Mutations in an antibody Fv designed against a Staphylococcus YolD-like protein

The target is a YolD-like family protein from Staphylococcus: MLKNKTKQKSLHFKIMNNEPATVEYWQAGYFQQIQSSIRKIDILNNRLLLAMENEIAEIPMSQITQIH

The starting Fv, numbered sequentially along each chain, is: VH: QVQLVQSGAEVKKPGASVKVSCKASGYNINRRALHWVRQAPGQGLEYMGWINPYNGRTNYAQKFQGRVTMTRDTSISTVYMEVRRLRSDDTAVYYCATGYAYLKVWGQGTLVTVSS VL: DIVMTQSPSSLSASVGDRVTITCRASQNIGNDLHWYQHEPGKAPKLLIYAATTRAGGVTSRFSGSGSGTDFTLTISTLQPEDFATYYCLQLYSSQPTFGGGTKVDIK

Structure prediction before any mutation:
């Protein structure tokens, strides 16, 4: 779950400046972490797009628990 | 691409063990969990469990708890899945799979046949 | 465990038909429901993730809907290459489960 307004401001800043973020997401009973730059918040499909080495990671916002 | 390549088919006798490997390429295996799924002849897909290759943490489906061990060797980007005390109903194609929040990339499958 | 009940278990349809497959979860799983196509001799293929989002490279005749407990996979215009078995998977709980599968036969 994304936290309060301070976390939201940090997320917008990271996207605007292409800064790395640590995204924590839920999968099958475990919190997983990714460090990558956030390429886009896709509102239509309610997902976060992360730039990875050989792919764009598509993470449903419903699975995201924290962004640092 | 992201690719998972599994070890070849195996024939085992009841009571033996089998260890299937899954080698990853095109991504850092420490970044996401790797899952195992099997399908016995004439049956549906059956979830077995996952391993986090970064820290070695595992989670096994209850049916396999106590008979399955998942391990990794990150230096060769490989995860292993071992089933012990094999029975004839362990005959199946075993798949590894990975992805962010869902299973996107799958290995080609490894047929394990358990017969006397 | 969360039981995933797929319906029907099998069906026969003609090329061009609209096919609907359902998956019901025994408890609320939000949208943590994913659809796979599986042909014998091949690895499963991701079609839809998070209940409604089509995976990259998947033809637009596949669509997913639903949330909570009731989910639907729709094939708008069935093609010969859609002859396969379809599975839903929940990744909500620490004990992930597949549905029992739906075999689609082309008449």
């Amino acid at each position: 779950m994304l936290k309060n307004k301070t976390k939201q401001k940090s997320l917008h800043f990271k996207i605007m400046n292409n800064e790395p973020a640590t995204v924590e997401y839920w999968q099958a009973g475990y919190f997983q972490q990714i460090q990558s730059s956030i390429r886009k918040i896709d509102i239509l499909n309610n997902r976060l797009l992360l730039a990875m080495e050989n792919e764009i990671a598509e993470i449903p916002m419903s699975q995201i628990t924290q962004i640092h | 691409q992201v690719q998972l390549v599994q070890s070849g088919a195996e024939v085992k006798k009841p009571g033996a063990s089998v260890k299937v490997s899954c080698k990853a390429s095109g991504y850092n295996i420490n970044r996401r969990a790797l899952h195992w799924v099997r399908q016995a002849p004439g049956q549906g897909l059956e979830y077995m469990g996952w391993i986090n290759p970064y820290n070695g943490r595992t989670n096994y489906a209850q049916k396999f708890q106590g008979r399955v061990t998942m391990t990794r060797d990150t230096s060769i980007s490989t995860v292993y899945m071992e089933v012990r005390r094999l029975r004839s109903d362990d005959t199946a194609v075993y798949y590894c799979a990975t992805g962010y929040a869902y299973l996107k990339v799958w290995g080609q499958g490894t047929l394990v046949t358990v017969s006397s | 465990d969360i039981v995933m009940t797929q319906s029907p278990s099998s069906l026969s349809a003609s090329v061009g038909d609209r096919v609907t497959i359902t998956c019901r979860a025994s408890q609320n799983i939000g949208n943590d429901l994913h659809w796979y196509q599986h042909e014998p001799g091949k690895a499963p293929k991701l079609l839809i993730y998070a209940a409604t989002t089509r995976a990259g490279g998947v033809t637009s005749r596949f669509s997913g809907s639903g949330s909570g407990t009731d989910f639907t996979l729709t094939i708008s215009t069935l093609q010969p290459e859609d002859f396969a078995t379809y599975y839903c998977l929940q990744l909500y709980s620490s004990q992930p489960t597949f549905g029992g599968g739906t075999k689609v036969d082309i008449k």

Every structure and outcome below comes from computation, not from measurement in an assay.

1. Heavy A33->Q (CDR-H1) with heavy Y100->V (CDR-H3) is predicted to diminish binding relative to the starting design, which remains the baseline. Glutamine reaches farther than alanine and hydrogen-bonds to target Q32. Valine keeps the tyrosine's largely hydrophobic partners, target Y25, I34, M52 and A57. However, heavy G99 and W50 lose their hydrogen bonds to target Q27 and A28, which may outweigh the gain.

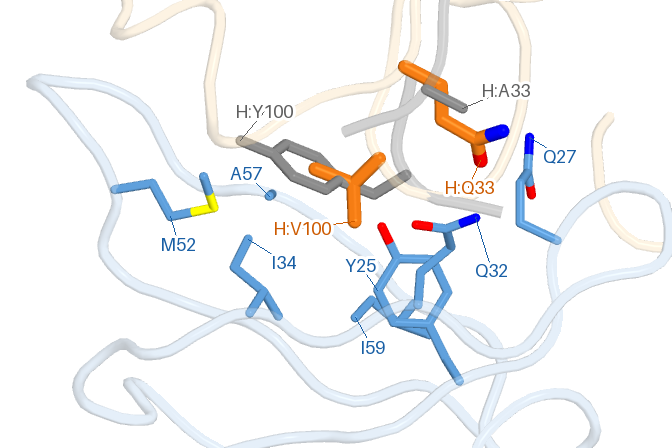
Heavy Y100->V and A33->Q near target Y25, Q32 and I34, with old side chains gray, new ones orange and target residues blue. Dashes in these pictures mark polar contacts in a single prediction; the text follows the consensus of the predictions, so the two can differ.

2. Heavy G26->Q and R32->Y, both in CDR-H1, are together predicted to be very harmful. In the baseline, the glycine backbone hydrogen-bonds to target N54 and the arginine forms a salt bridge with target E55. The variant cannot be placed reliably on the target. Lost charge pairing or a less flexible loop could be responsible.

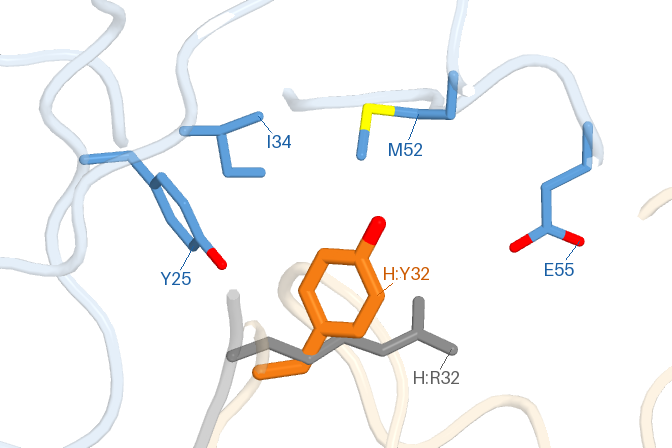
Heavy R32->Y beside target Y25, I34, M52 and E55.

3. The predicted effect of heavy Y27->S, R31->L, Y100->W and Y102->Q is neutral, and the baseline stands. Position 27 stays marginal, while leucine gives up the salt bridge to target E53. Tryptophan covers target I34, M52 and A57 and hydrogen-bonds to E55. Glutamine keeps the bond to the target E58 backbone but loses the ring's contact with P60. Gains and losses may cancel.

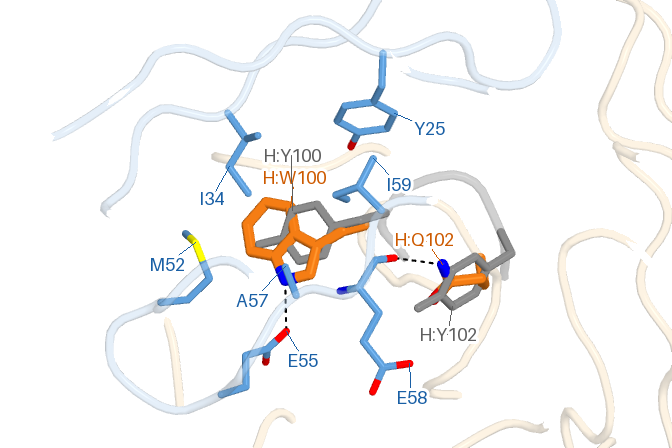
Heavy Y100->W and Y102->Q with target I34, M52, E55, A57 and E58.

4. Heavy R31->T and A33->Q, combined with light D32->N and Y92->F, are predicted to boost binding, and all four enter the baseline. Threonine drops the salt bridge to target E53, which thus appears dispensable, and glutamine lies against target Q27 and Q32. Light N32 (CDR-L1) loosens the contact with target Q63, while light F92 (CDR-L3) keeps a backbone hydrogen bond to target W26 that needs no hydroxyl. No mutation can be credited individually.

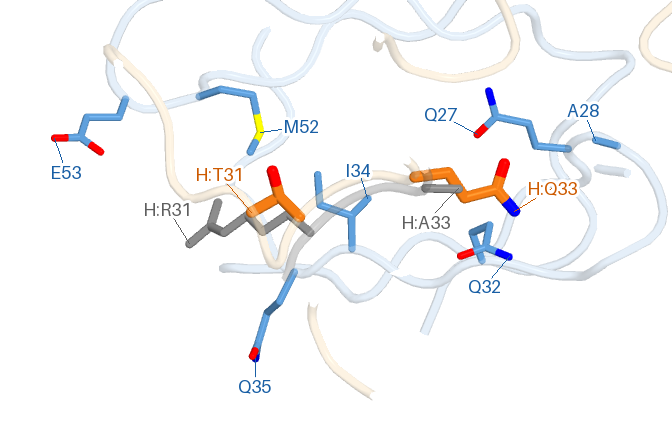
Heavy R31->T and A33->Q near target Q27, Q32, M52 and E53.

5. For heavy Y100->P, the predicted effect is negative. Proline still meets target Y25, I34, A57 and I59 but does not reach M52, and heavy W50 loses its bond to the target A28 backbone. A small ring that restricts the backbone probably fits this hydrophobic patch less well than tyrosine. The baseline is unchanged.

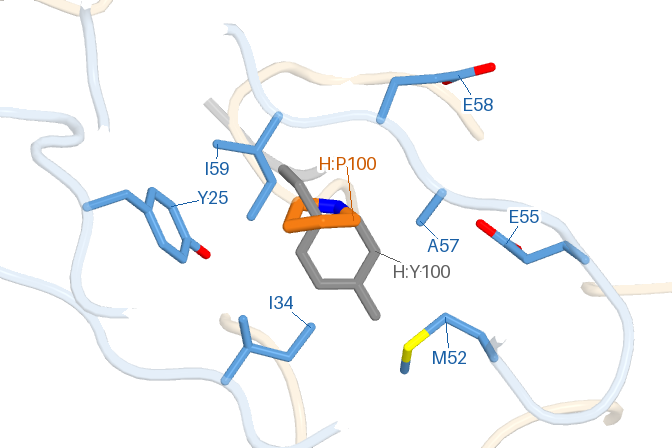
Heavy Y100->P facing target Y25, I34, M52, A57 and I59.

6. Light N31->S (CDR-L1) with light S93->R (CDR-L3) is predicted to be harmful and is not kept. The shorter serine loses the hydrogen bond to target S62, although light N32 picks one up. Arginine only grazes target G29, so it adds bulk and charge without a partner. Farther away, the heavy G26 bond to target N54 disappears.

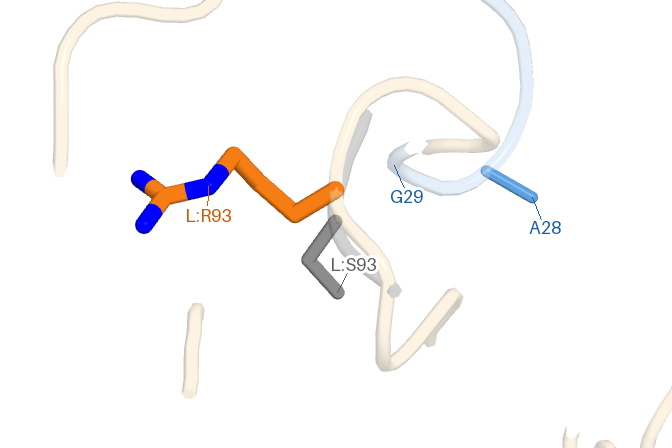
Light S93->R beside target A28 and G29.

7. Heavy N52->L (CDR-H2) with light N31->D is predicted to be helpful, and both join the baseline. Leucine exchanges a hydrogen bond to target Q32 for packing against Y30 and Q32, a plausible match for an aromatic neighbor. Aspartate, a strong hydrogen-bond acceptor, engages target S62 and Q63, where asparagine bonded only to S62. Heavy G99 also regains its backbone bond to target Q27. Either mutation could supply the benefit.

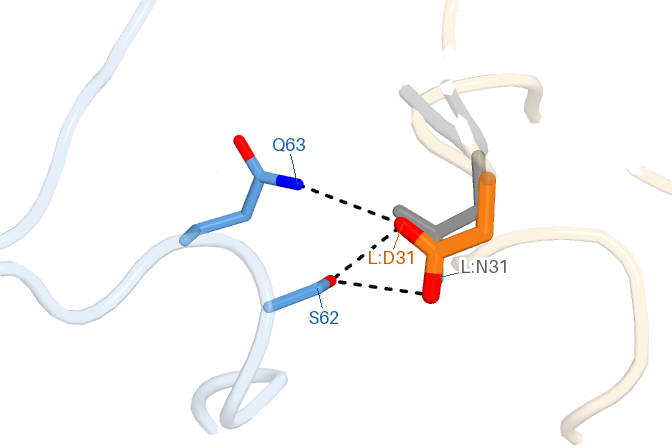
Light N31->D with target S62 and Q63.

8. Light S93->T is predicted to be harmless but brings no gain, so serine stays. Both residues only brush target A28 and G29, and the added methyl group apparently finds nothing to rest against.

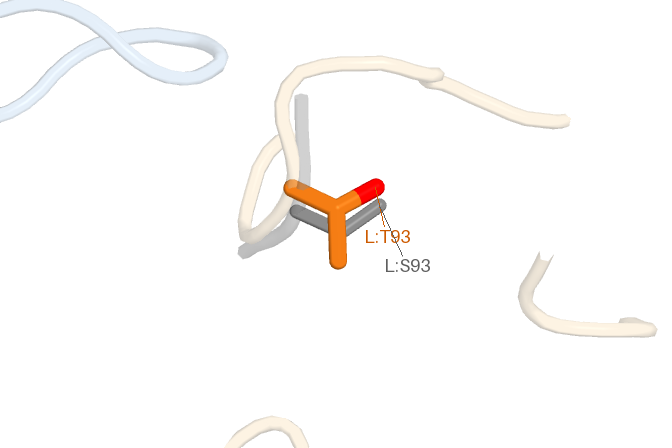
Light S93->T, with no target residue close enough to be drawn.

9. Heavy G99->H and A101->H, both in CDR-H3, are predicted to diminish binding sharply. In the baseline, the glycine backbone bonds to target Q27 and the alanine sits against target Y25 and Q63. The variant yields no trustworthy model of the complex. Two imidazole rings probably crowd a stretch of loop that must approach the target closely.

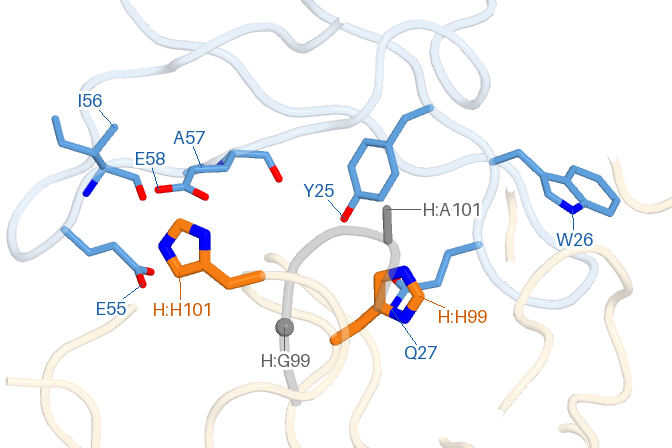
Heavy G99->H and A101->H, overlaid on the baseline pose, near target Y25, W26, Q27 and E58.

10. The predicted effect of light L91->I with light S93->M is negative, and neither is retained. Isoleucine touches target A28 but loses the backbone-to-backbone hydrogen bond that leucine made there, perhaps because branching near the main chain shifts CDR-L3. Methionine reaches target W26, which serine did not. That new packing apparently fails to offset the losses, which include the light D31 bond to target Q63.

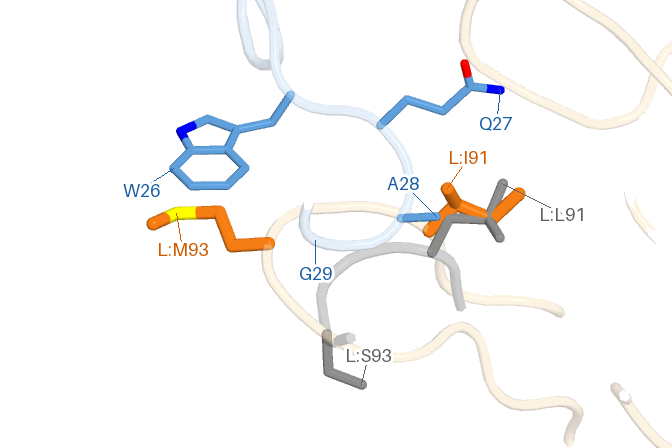
Light L91->I and S93->M with target W26, Q27, A28 and G29.

11. Heavy H35->F is predicted to boost binding and becomes part of the baseline. Histidine hydrogen-bonded to target Q27, whereas phenylalanine packs against both Q27 and A28. Heavy Q33 now hydrogen-bonds to Q27, and the heavy T31 backbone bonds to target Q32. The nonpolar ring may fill this space better while a neighbor satisfies the target's amide.

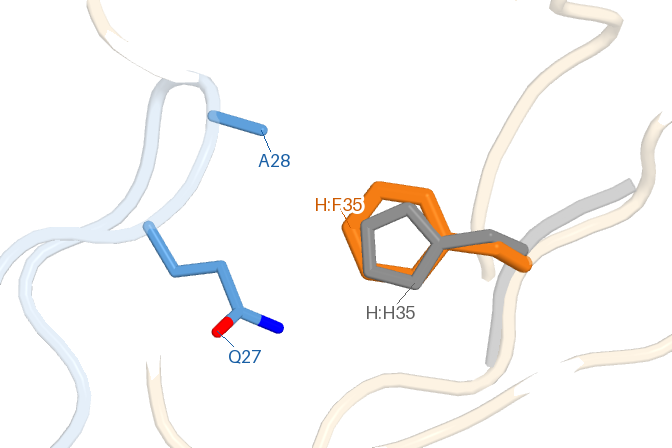
Heavy H35->F against target Q27 and A28.

12. Heavy F35->H, L52->I and Y100->V, together with light T53->L, are predicted to leave binding about the same, and the baseline holds. Histidine makes only glancing contact with target Q27 and A28. Isoleucine still meets target Y30, and light L53 still meets target N45. Valine loses target M52 and E55 but forms a backbone bond to Y25. New hydrogen bonds from heavy N55 to target Y30 and heavy Y102 to target E58 may compensate for losing the phenylalanine.

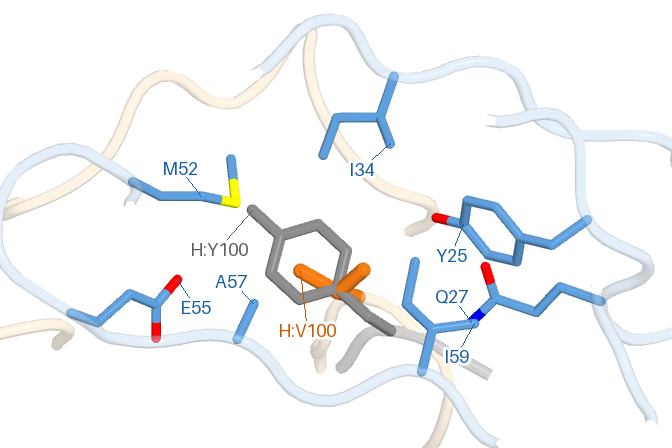
Heavy Y100->V among target Y25, I34, M52, E55, A57 and I59.

13. Light D31->H has a neutral predicted effect, so aspartate remains. Histidine loses the hydrogen bonds to target S62 and Q63, while the heavy A101 backbone gains one to Q63. The aspartate's bonds therefore seem replaceable in this baseline.

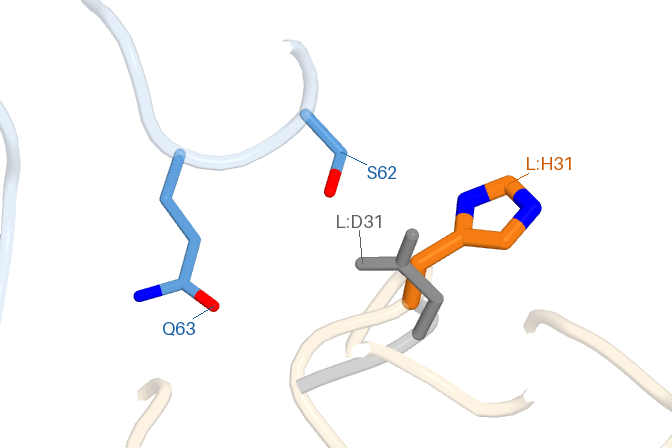
Light D31->H beside target S62 and Q63.

14. Heavy G99->I is predicted to be severely harmful. Glycine bonds through its backbone to target Q27, but with isoleucine no dependable bound arrangement emerges. This single mutation suggests that the position lacks room for a bulky side chain or needs a conformation that favors glycine. The same constraint could explain variant 9.

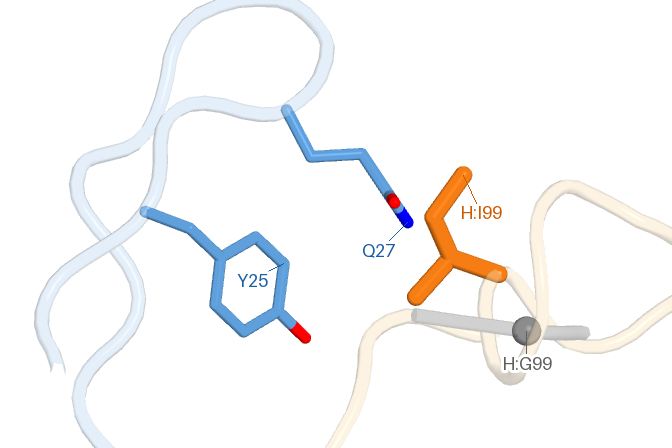
Heavy G99->I, overlaid on the baseline pose, near target Y25 and Q27.

15. For heavy Y100->R, the predicted effect is strongly negative. Arginine replaces the hydrogen bond to target E55 with a salt bridge and still touches I34 and I59, but it loses Y25, M52 and A57. Heavy G26 and T31 also lose their backbone bonds to the target. Charge pairing seems a poor exchange for covering this hydrophobic patch.

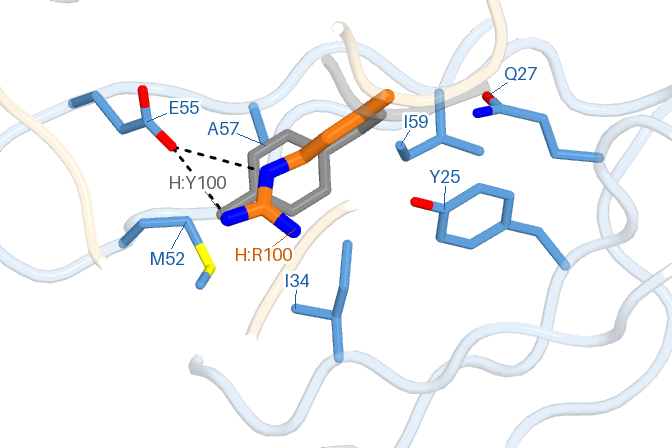
Heavy Y100->R with target Y25, I34, M52, E55, A57 and I59.

The best design is variant 11, which is predicted to bind far better than the start and has a confidently modelled interface. It carries heavy R31->T, A33->Q, H35->F and N52->L, with light N31->D, D32->N and Y92->F.

Its sequence is: VH: QVQLVQSGAEVKKPGASVKVSCKASGYNINTRQLFWVRQAPGQGLEYMGWILPYNGRTNYAQKFQGRVTMTRDTSISTVYMEVRRLRSDDTAVYYCATGYAYLKVWGQGTLVTVSS VL: DIVMTQSPSSLSASVGDRVTITCRASQNIGDNLHWYQHEPGKAPKLLIYAATTRAGGVTSRFSGSGSGTDFTLTISTLQPEDFATYYCLQLFSSQPTFGGGTKVDIK

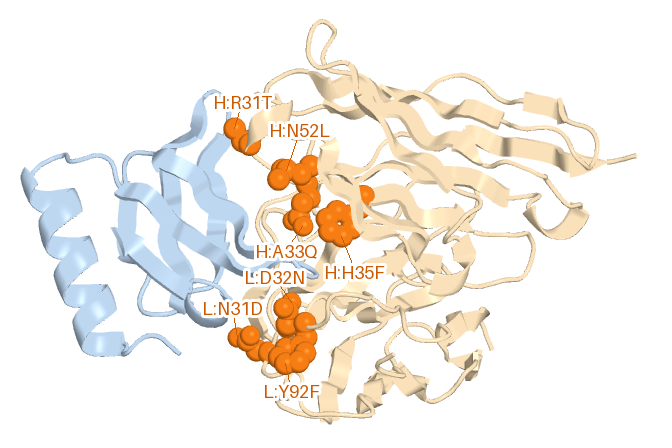
The final complex, with the target pale blue, the binder pale orange and side chains that differ from the start as orange spheres.

The predictions favor a binder that fits closely around target Y25 to Y30. Heavy G99 and light L91 supply backbone hydrogen bonds to target Q27 and A28, and heavy F35 adds a nonpolar ring beside the polar heavy Q33. Target Y30 is covered by heavy W50 and an aliphatic residue at heavy 52. The patch formed by target Y25, I34, M52, A57 and I59 suits tyrosine at heavy 100, although tryptophan and valine are tolerated in some combinations.

Around this core, the favored design pairs heavy R32 with target E55 and light Y49 with target R47 and E58, while the polar contacts at light 31 appear more forgiving. The predictions argue against bulk at heavy 99, proline or arginine at heavy 100, and replacing heavy G26 and R32 together. Long side chains at light 93 appear only in variants predicted to bind less well.